Burying a greasy patch is a good way to hold on to a protein, but it gets harder when charged groups sit beside the grease and would rather stay in water. That was the problem at this site on ATP synthase subunit delta from Nocardioidaceae. Its helices offered the hydrophobic I126, L133, V136, L150 and I154, with I142 on a loop, among the acidic D130 and D132 and the polar S129 and S153.

The target sequence: MRGISAKSLVDVLAAVDAAKGKAGDLGAELFGVVSTLDGAPALRRVLTDPSTEAEAKVGLAKQVFGGQIGADTLTVLNAAVSGRWASMRDLTDGLETAGVAAEVAAADAAGELDALETELFEVERIVRSDADLRQVVSDRGIPADAKGALLASILEGKVTGATLALATQAAAARTGSFEKVLSTFGETVAARRSRLLAEVRVAYDLADAEKTRLAKALAKKYGRDVHLNIVVDPSVVGGIAVSVGDEVVDGTMSTRLEVARRRLAG

The starting binder, a nanobody: QVQLVESGGGLVQPGGSLRLSCVDSRSIFIGARTNWYRQAPGKERELVAALIFPGRTKYADSVKGRFTISRDNAKNTVYLQMRDLKPEDTAVYYCNLRILGSREPDPWGQGTQVTVSS

Predicted starting complex, target first:
């Protein structure tokens, strides 16, 4: 995914990150939206038409999906249909990517990220090692929902909810074979694990713009993506204290960030 | 304990037909491959037909075109429709369920006798 579609995907993923509801519901609902749009070419065409105003696309999306999805999912969907996409396919691929990101974030929040990574590998191994299962999963004549039901019947109660959701979605084989798609999802989990975690202790909560600026500054310093864990602690001397892993961030950096914050408030 | 119950066997003339049934006291579910085996006197048990997934079947060469495996999910029943029966089809017929992705063995029932008189 390149160019204008990649820019729109960034906005969609930012909306996923900003979601305050249960991330597990968000992922499943986004996969449901993808499934509906895959079966509705006329709707996809309208929602990606650059000559149609974004407000009209948002209204249409709410009319079609609003009764079936939660507010967080609708917010992500609104970001998607407000964006520009090089093709109708890029919209639905972007929404699938958002659904995967939501499931991974939910697993991370539940402390299940290690389990998710291990379980995705085990699902691939189970499918690879069983000739009947491989044959069914790879059969293009079998509907995706039937393959999903098969995997659910095998996996439910034995893996985390995120693993079941991602394995079921991989059975749709939208962006490649089941094995390729499942491997791509595993790469997303691994990338999530590789982010640096920054604990940010502040006397009063940060605005979203301040959070974005801080994450960018830390990412530049450390050469890797940084996730902020914000802790509001009125006793913090100097207004902000930042640590990445076991290291305390240089006081000069903390001071510069506090000065920038005050300028925005002013 | 869960058991498979086979029925529909009997005595039939060459060229005749029978329909075997297999009922599982558990629910038959999409993640189960269903098999029919047979064991003739003095011989080893052999796979006759398998339903791996709806619309995806396997048959032994000796029964292709004569036997049809099917499943009725509403009745939790697997069928083996046997046509153009021959004396060499005489055997005890067993059904068996295998959970896809599992290595656990399933128990065998008593089976149902099919006798084709020559």
């Amino acid at each position: 995914m390149r160019g204008i579609s990649a820019k729109s995907l960034v906005d969609v993923l930012a909306a996923v990150d900003a979601a305050k509801g249960k991330a597990g519901d968000l992922g499943a609902e986004l996969f449901g939206v993808v499934s509906t749009l895959d079966g509705a070419p006329a709707l996809r065409r309208v929602l990606t038409d650059p000559s149609t105003e974004a407000e009209a696309k948002v209204g249409l999306a709410k009319q079609v999906f609003g009764g079936q999805i939660g507010a967080d999912t609708l917010t992500v969907l609104n970001a998607a249909v407000s964006g520009r996409w090089a093709s109708m396919r890029d919209l639905t691929d972007g929404l699938e990517t958002a659904g995967v990101a939501a499931e991974v974030a939910a697993a991370d929040a539940a402390g299940e990220l290690d389990a998710l990574e291990t379980e995705l590998f085990e699902v691939e191994r189970i499918v690879r090692s069983d000739a009947d299962l491989r044959q069914v999963v790879s059969d293009r004549g079998i509907p995706a929902d039937a393959k999903g039901a098969l995997l659910a019947s095998i996996l439910e109660g034995k893996v985390t909810g995120a693993t079941l959701a991602l394995a079921t979605q991989a059975a749709a084989a939208r962006t490649g074979s089941f094995e390729k798609v499942l491997s791509t999802f595993g790469e997303t989990v691994a990338a999530r694990r590789s982010r640096l975690l920054a604990e940010v202790r502040v006397a009063y909560d940060l605005a979203d713009a301040e959070k974005t600026r801080l994450a960018k500054a830390l990412a530049k310093k450390y050469g890797r993506d940084v996730h902020l864990n914000i802790v509001v602690d009125p006793s913090v001397v100097g207004g902000i204290a930042v640590s990445v892993g076991d290291e305390v961030v240089d006081g000069t950096m903390s001071t510069r960030l506090e000065v920038a914050r005050r300028r925005l408030a002013g | 304990q869960v058991q498979l119950v086979e029925s529909g066997g009997g005595l039939v003339q060459p060229g005749g037909s029978l329909r075997l049934s297999c009922v599982d006291s558990r629910s038959i579910f999409i993640g189960a491959r269903t098999n029919w085996y047979r064991q003739a006197p003095g011989k080893e048990r052999e796979l006759v037909a398998a339903l791996i997934f709806p619309g995806r079947t396997k048959y032994a060469d000796s029964v292709k075109g004569r036997f049809t495996i099917s499943r009725d999910n509403a009745k939790n029943t697997v069928y083996l429709q046997m046509r153009d029966l021959k004396p060499e089809d005489t055997a005890v017929y067993y059904c068996n369920l295998r959970i896809l992705g599992s290595r656990e063995p399933d128990p065998w029932g008593q089976g149902t006798q099919v006798t084709v008189s020559s």

Numbering runs sequentially along each chain, with no antibody scheme, and every residue above 120 belongs to the target. Nothing was tested at the bench, so all structures and effects on binding are a model's predictions.

At the start, the binder's R33 in CDR1, R56 in CDR2 and R98 in CDR3 formed salt bridges to the target's aspartates. F53 in CDR2 lay against the hydrophobic patch, and L100 in CDR3 reached its L150.

The first variant, F to D at position 29 with L to M at position 100, brought no real change in predicted binding. Position 29 in CDR1 only grazed the target's S153 with either side chain. Methionine kept leucine's contacts with D132 and L150 and added L133, a modest difference between two flexible, oily residues. The starting design stayed.

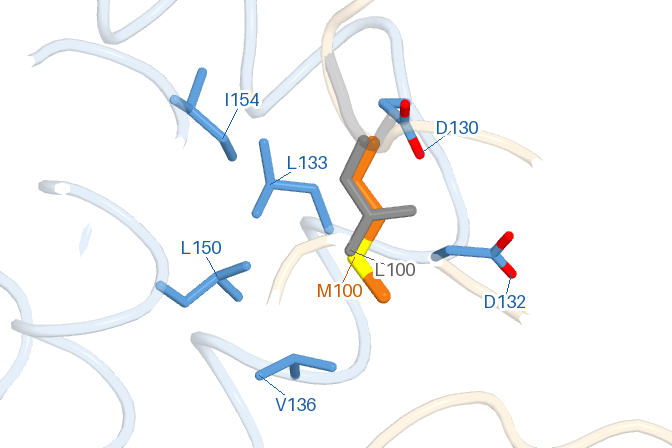
L to M at position 100 near D132, L133 and L150, with the old side chain gray, the new one orange and target residues blue. Throughout, dashed lines are the polar contacts of just the one model drawn; the text counts only contacts that most of the models share.

With I to T at position 30 and R to W at position 56, the binder was predicted to bind more readily. In CDR1, I30 had rested on the target's A149, whereas threonine's hydroxyl formed a hydrogen bond to S153. Position 56 gave up a salt bridge to D139 and contact with I142 to lay its new ring against Q135. Nearby, I52 gained L150 as F53 lost it. Matching hydroxyl to hydroxyl makes chemical sense, but neither edit can claim the gain alone. This became the best design so far.

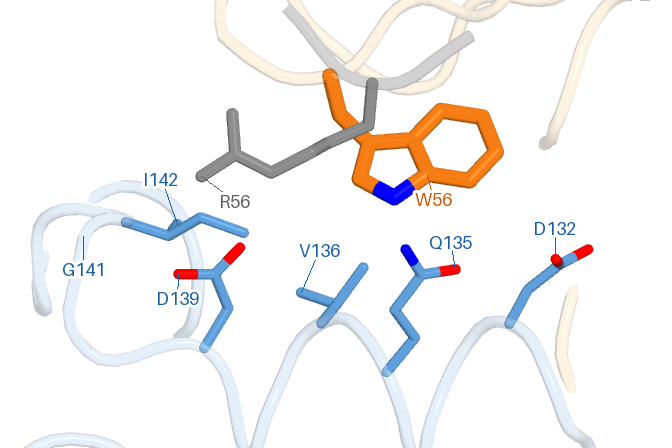
R to W at position 56, with the target's Q135, D139 and I142.

For G to L at position 31 with G to T at position 101, the predicted binding outlook was strongly negative. The model found no convincing way to seat the binder. G31 had skimmed the target's L150, S153 and I154, and the backbone of G101 in CDR3 had hydrogen-bonded to D130. Glycine permits close approaches and unusual backbone angles, and either edit might have spoiled that. Both were dropped.

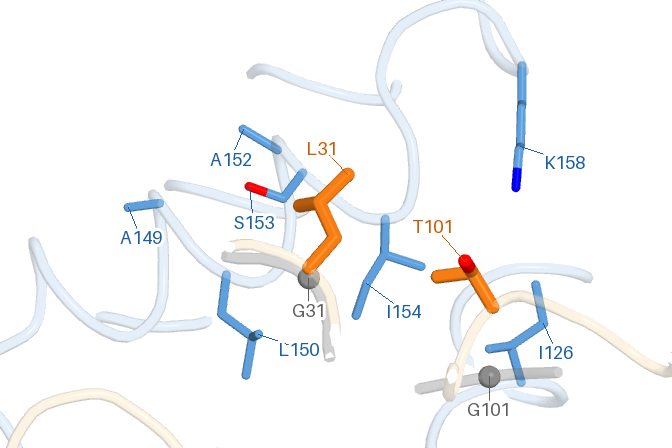
G to L at position 31 and G to T at position 101, overlaid on the earlier pose near I126, L150, S153 and I154.

On its own, G to W at position 101 ranked far below the best design so far in predicted binding. Again there was no reliable pose. A bulky indole probably could not fit while the loop held its backbone against D130, and the glycine stayed.

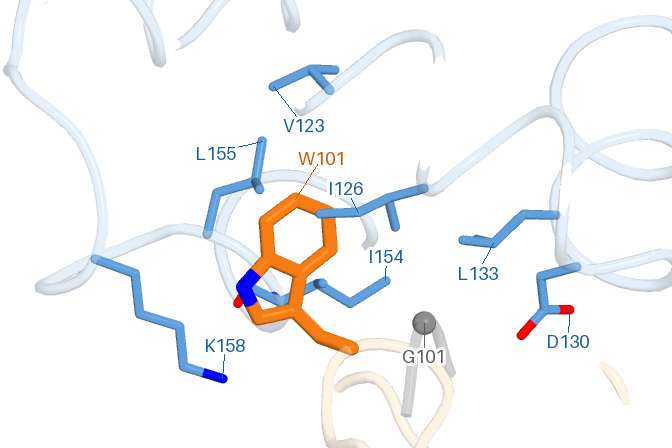
G to W at position 101, overlaid on the earlier pose near I126, D130 and K158.

The predicted outcome of F to P at position 53 was a loss of binding. Phenylalanine had covered the target's V136 and I142, while proline touched only L150. The binder's P54 and W56 picked up the abandoned residues, but I52 lost L150 and L100 lost I154. Proline's short ring and constrained backbone may have reshaped CDR2 unhelpfully, and it was not kept.

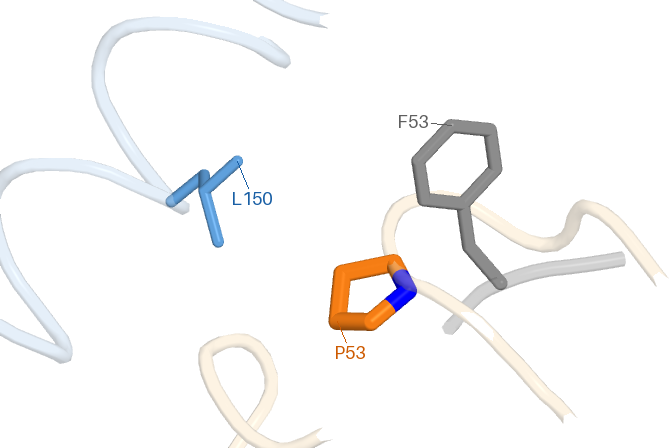
F to P at position 53 beside the target's L150, with the old binder overlaid on the new pose.

Given G to I at position 31 and W to S at position 56, the binder was expected to bind far less readily. No dependable pose emerged. Isoleucine put branched bulk where glycine had lain close to the target's helix, and serine removed the ring that had met Q135. Either could have been responsible, and neither went forward.

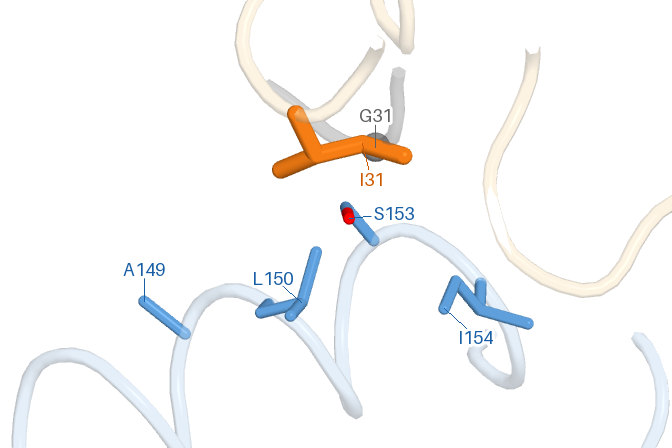
G to I at position 31, with the target's A149, L150, S153 and I154.

L to Y at position 100 had a positive outlook for predicted binding. Leucine had touched L133, L150 and I154. Tyrosine let go of L150, kept the other two, reached I126, and both leaned on D130 and hydrogen-bonded to it. A ring with a polar tip seems well suited to this border between grease and charge.

The neighbors shifted too. The binder's R33 gained a salt bridge to D130 and W56 moved from Q135 to D132, while T30 lost its hydrogen bond and R98 its bridge to D132. This variant took over as the best design so far.

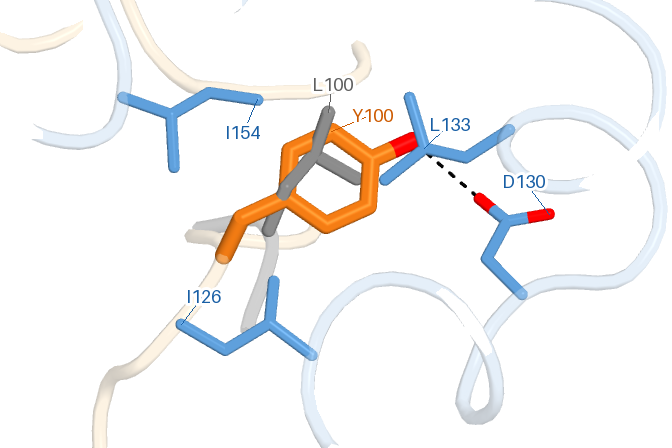
L to Y at position 100 among I126, D130, L133 and I154, with the old binder overlaid on the new pose.

The model placed R to K at position 33 with F to V at position 53 above the best design so far. Lysine kept arginine's salt bridges to D130 and D132 and also nestled against D132. Valine covered V136, I142 and L150 just as phenylalanine had, so an aromatic ring was apparently unnecessary. T30 regained its hydrogen bond to S153, I52 traded L133 for V136, and Y100 lost I126. The smaller side chains may have let the loops settle more comfortably, though their separate effects are unknown. Both edits were carried forward.

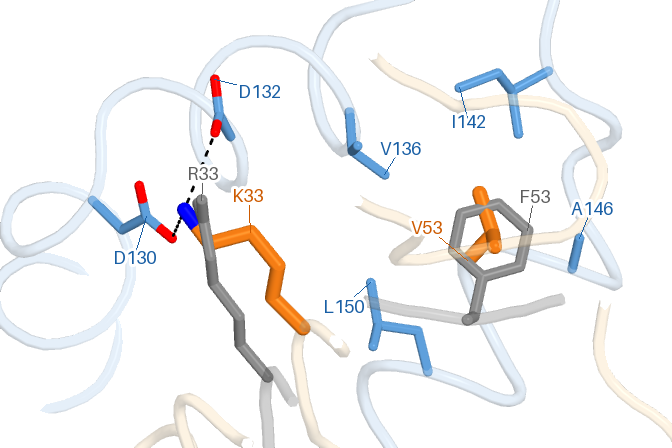
R to K at position 33 and F to V at position 53, with D130, D132, V136, I142 and L150.

Combining I to H at position 52 with G to W at position 101 gave a large predicted loss of binding. I52 had sat against D132, V136 and L150, and the more polar histidine met L133 and L150 instead. Where glycine had brushed I126 and K158, tryptophan spread over E122, I126, L155, K158 and V159 and hydrogen-bonded to the backbone of I154. But the whole pose shifted, with V53 leaving V136 and I142 and T30 losing its bond to S153. The new contacts seem to have been a poor trade for the old, and the pair was discarded.

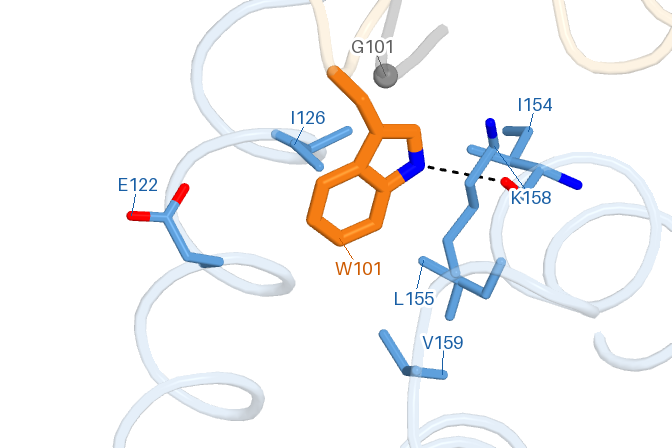
G to W at position 101, with the target's E122, I126, I154, L155, K158 and V159.

Carrying I to Y at position 52, the binder was predicted to bind much less readily. The model could not place it with any confidence. The space among D132, V136 and L150 probably suited a compact aliphatic group better than a long, rigid ring, so isoleucine remained.

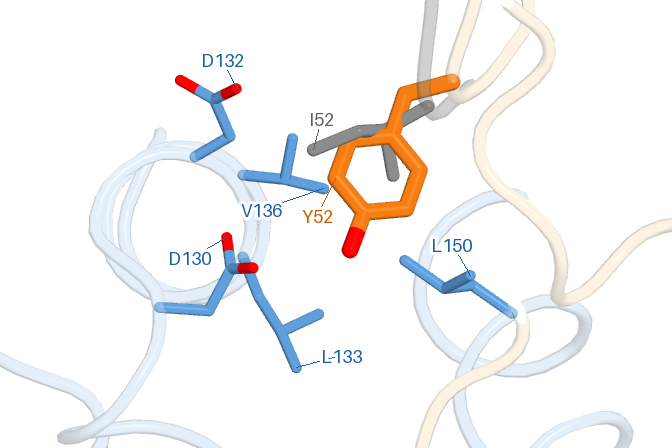
I to Y at position 52, with the target's D132, V136 and L150.

The computed binding outlook for T to Y at position 30 with Y to W at position 100 was negative. Y30 only grazed L150 and S153, without threonine's hydrogen bond. W100 preserved tyrosine's contacts, including the hydrogen bond to D130, and added I126. Elsewhere, the backbone of G101 bonded to K158 and R98 lost its hydrogen bond to S129. The lost polar contacts may explain the decline, but tryptophan was never tried alone here. Neither edit was kept.

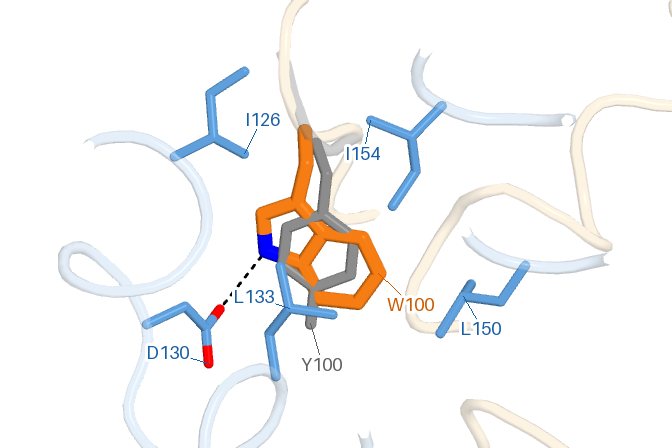
Y to W at position 100, with the target's I126, D130, L133 and I154.

Y to R at position 100 fell far below the best design so far in predicted binding. It yielded no trustworthy pose. Arginine might look like a natural partner for D130, but tyrosine had also covered L133 and I154, where a charge would presumably be costly to bury. Tyrosine stayed.

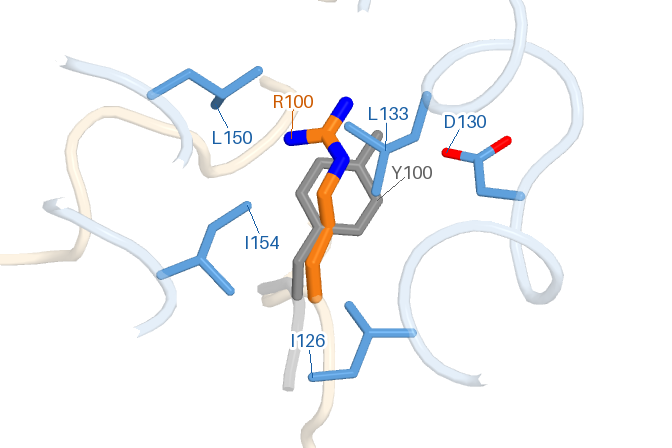
Y to R at position 100, overlaid on the earlier pose near D130, L133 and I154.

G to T at position 31 resulted in a predicted loss of binding. Threonine pressed on S153, which glycine had merely skimmed, and the neighboring T30 now bonded to that serine through its backbone instead of its side chain. Even modest bulk appeared to disturb CDR1, in keeping with the variants that carried leucine or isoleucine here. Glycine was retained.

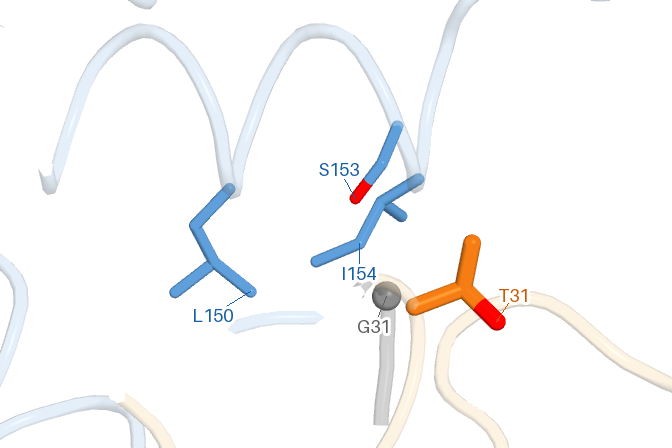
G to T at position 31, with the target's L150, S153 and I154.

With K to R at position 33 and Y to I at position 100, the binder was expected to bind less readily. Isoleucine still touched L133 and I154 but had no hydroxyl for D130, and arginine bridged only to D132, where lysine had reached both aspartates. R98 and the backbone of G101 took up D130, while T30 lost its bond to S153 and both W56 and K58 lost D132. The rearrangement apparently did not compensate, though the blame cannot be divided between the edits. Both were dropped.

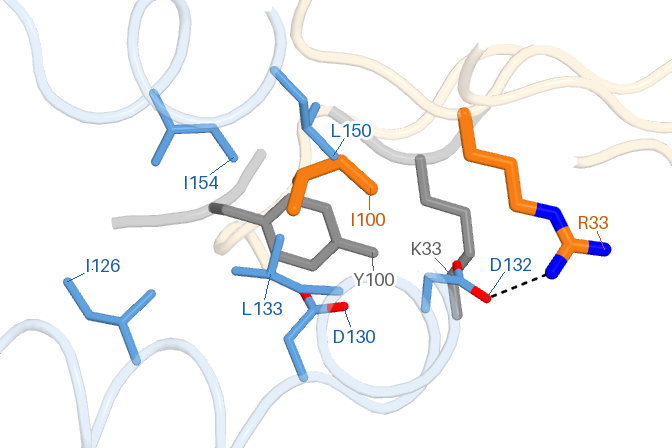
K to R at position 33 and Y to I at position 100, with D130, D132, L133 and I154.

The best design overall therefore carried I to T at position 30, R to K at 33, F to V at 53, R to W at 56 and L to Y at 100. Its predicted binding was far better than the starting design's, and its interface was modelled with confidence.

The final sequence: QVQLVESGGGLVQPGGSLRLSCVDSRSIFTGAKTNWYRQAPGKERELVAALIVPGWTKYADSVKGRFTISRDNAKNTVYLQMRDLKPEDTAVYYCNLRIYGSREPDPWGQGTQVTVSS

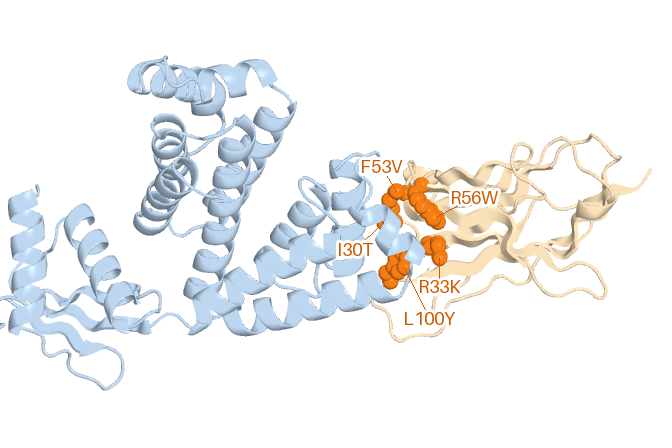
The whole final complex, with the target pale blue, the binder pale orange and the side chains that differ from the start as orange spheres.

For this target, the predictions favored a binder that covered the hydrophobic patch and gave the polar groups around it partners. Compact aliphatic residues at binder positions 52 and 53 covered V136 and L150, with V53 also reaching I142 and W56 lying across D132, V136 and I142. Lysines at 33 and 58 paired with D132, and K33 also with D130. T30 and R98 supplied hydrogen bonds to S153 and S129. The clearest gain from a single edit came at position 100, where tyrosine offered a ring to L133 and I154 and a hydroxyl to D130.

The predictions argued against replacing the glycines at 31 and 101 with larger residues, and against a bulky ring at 52, proline at 53 or arginine at 100. They also gave little reason to chase extra contacts that pulled the binder off the hydrophobic patch.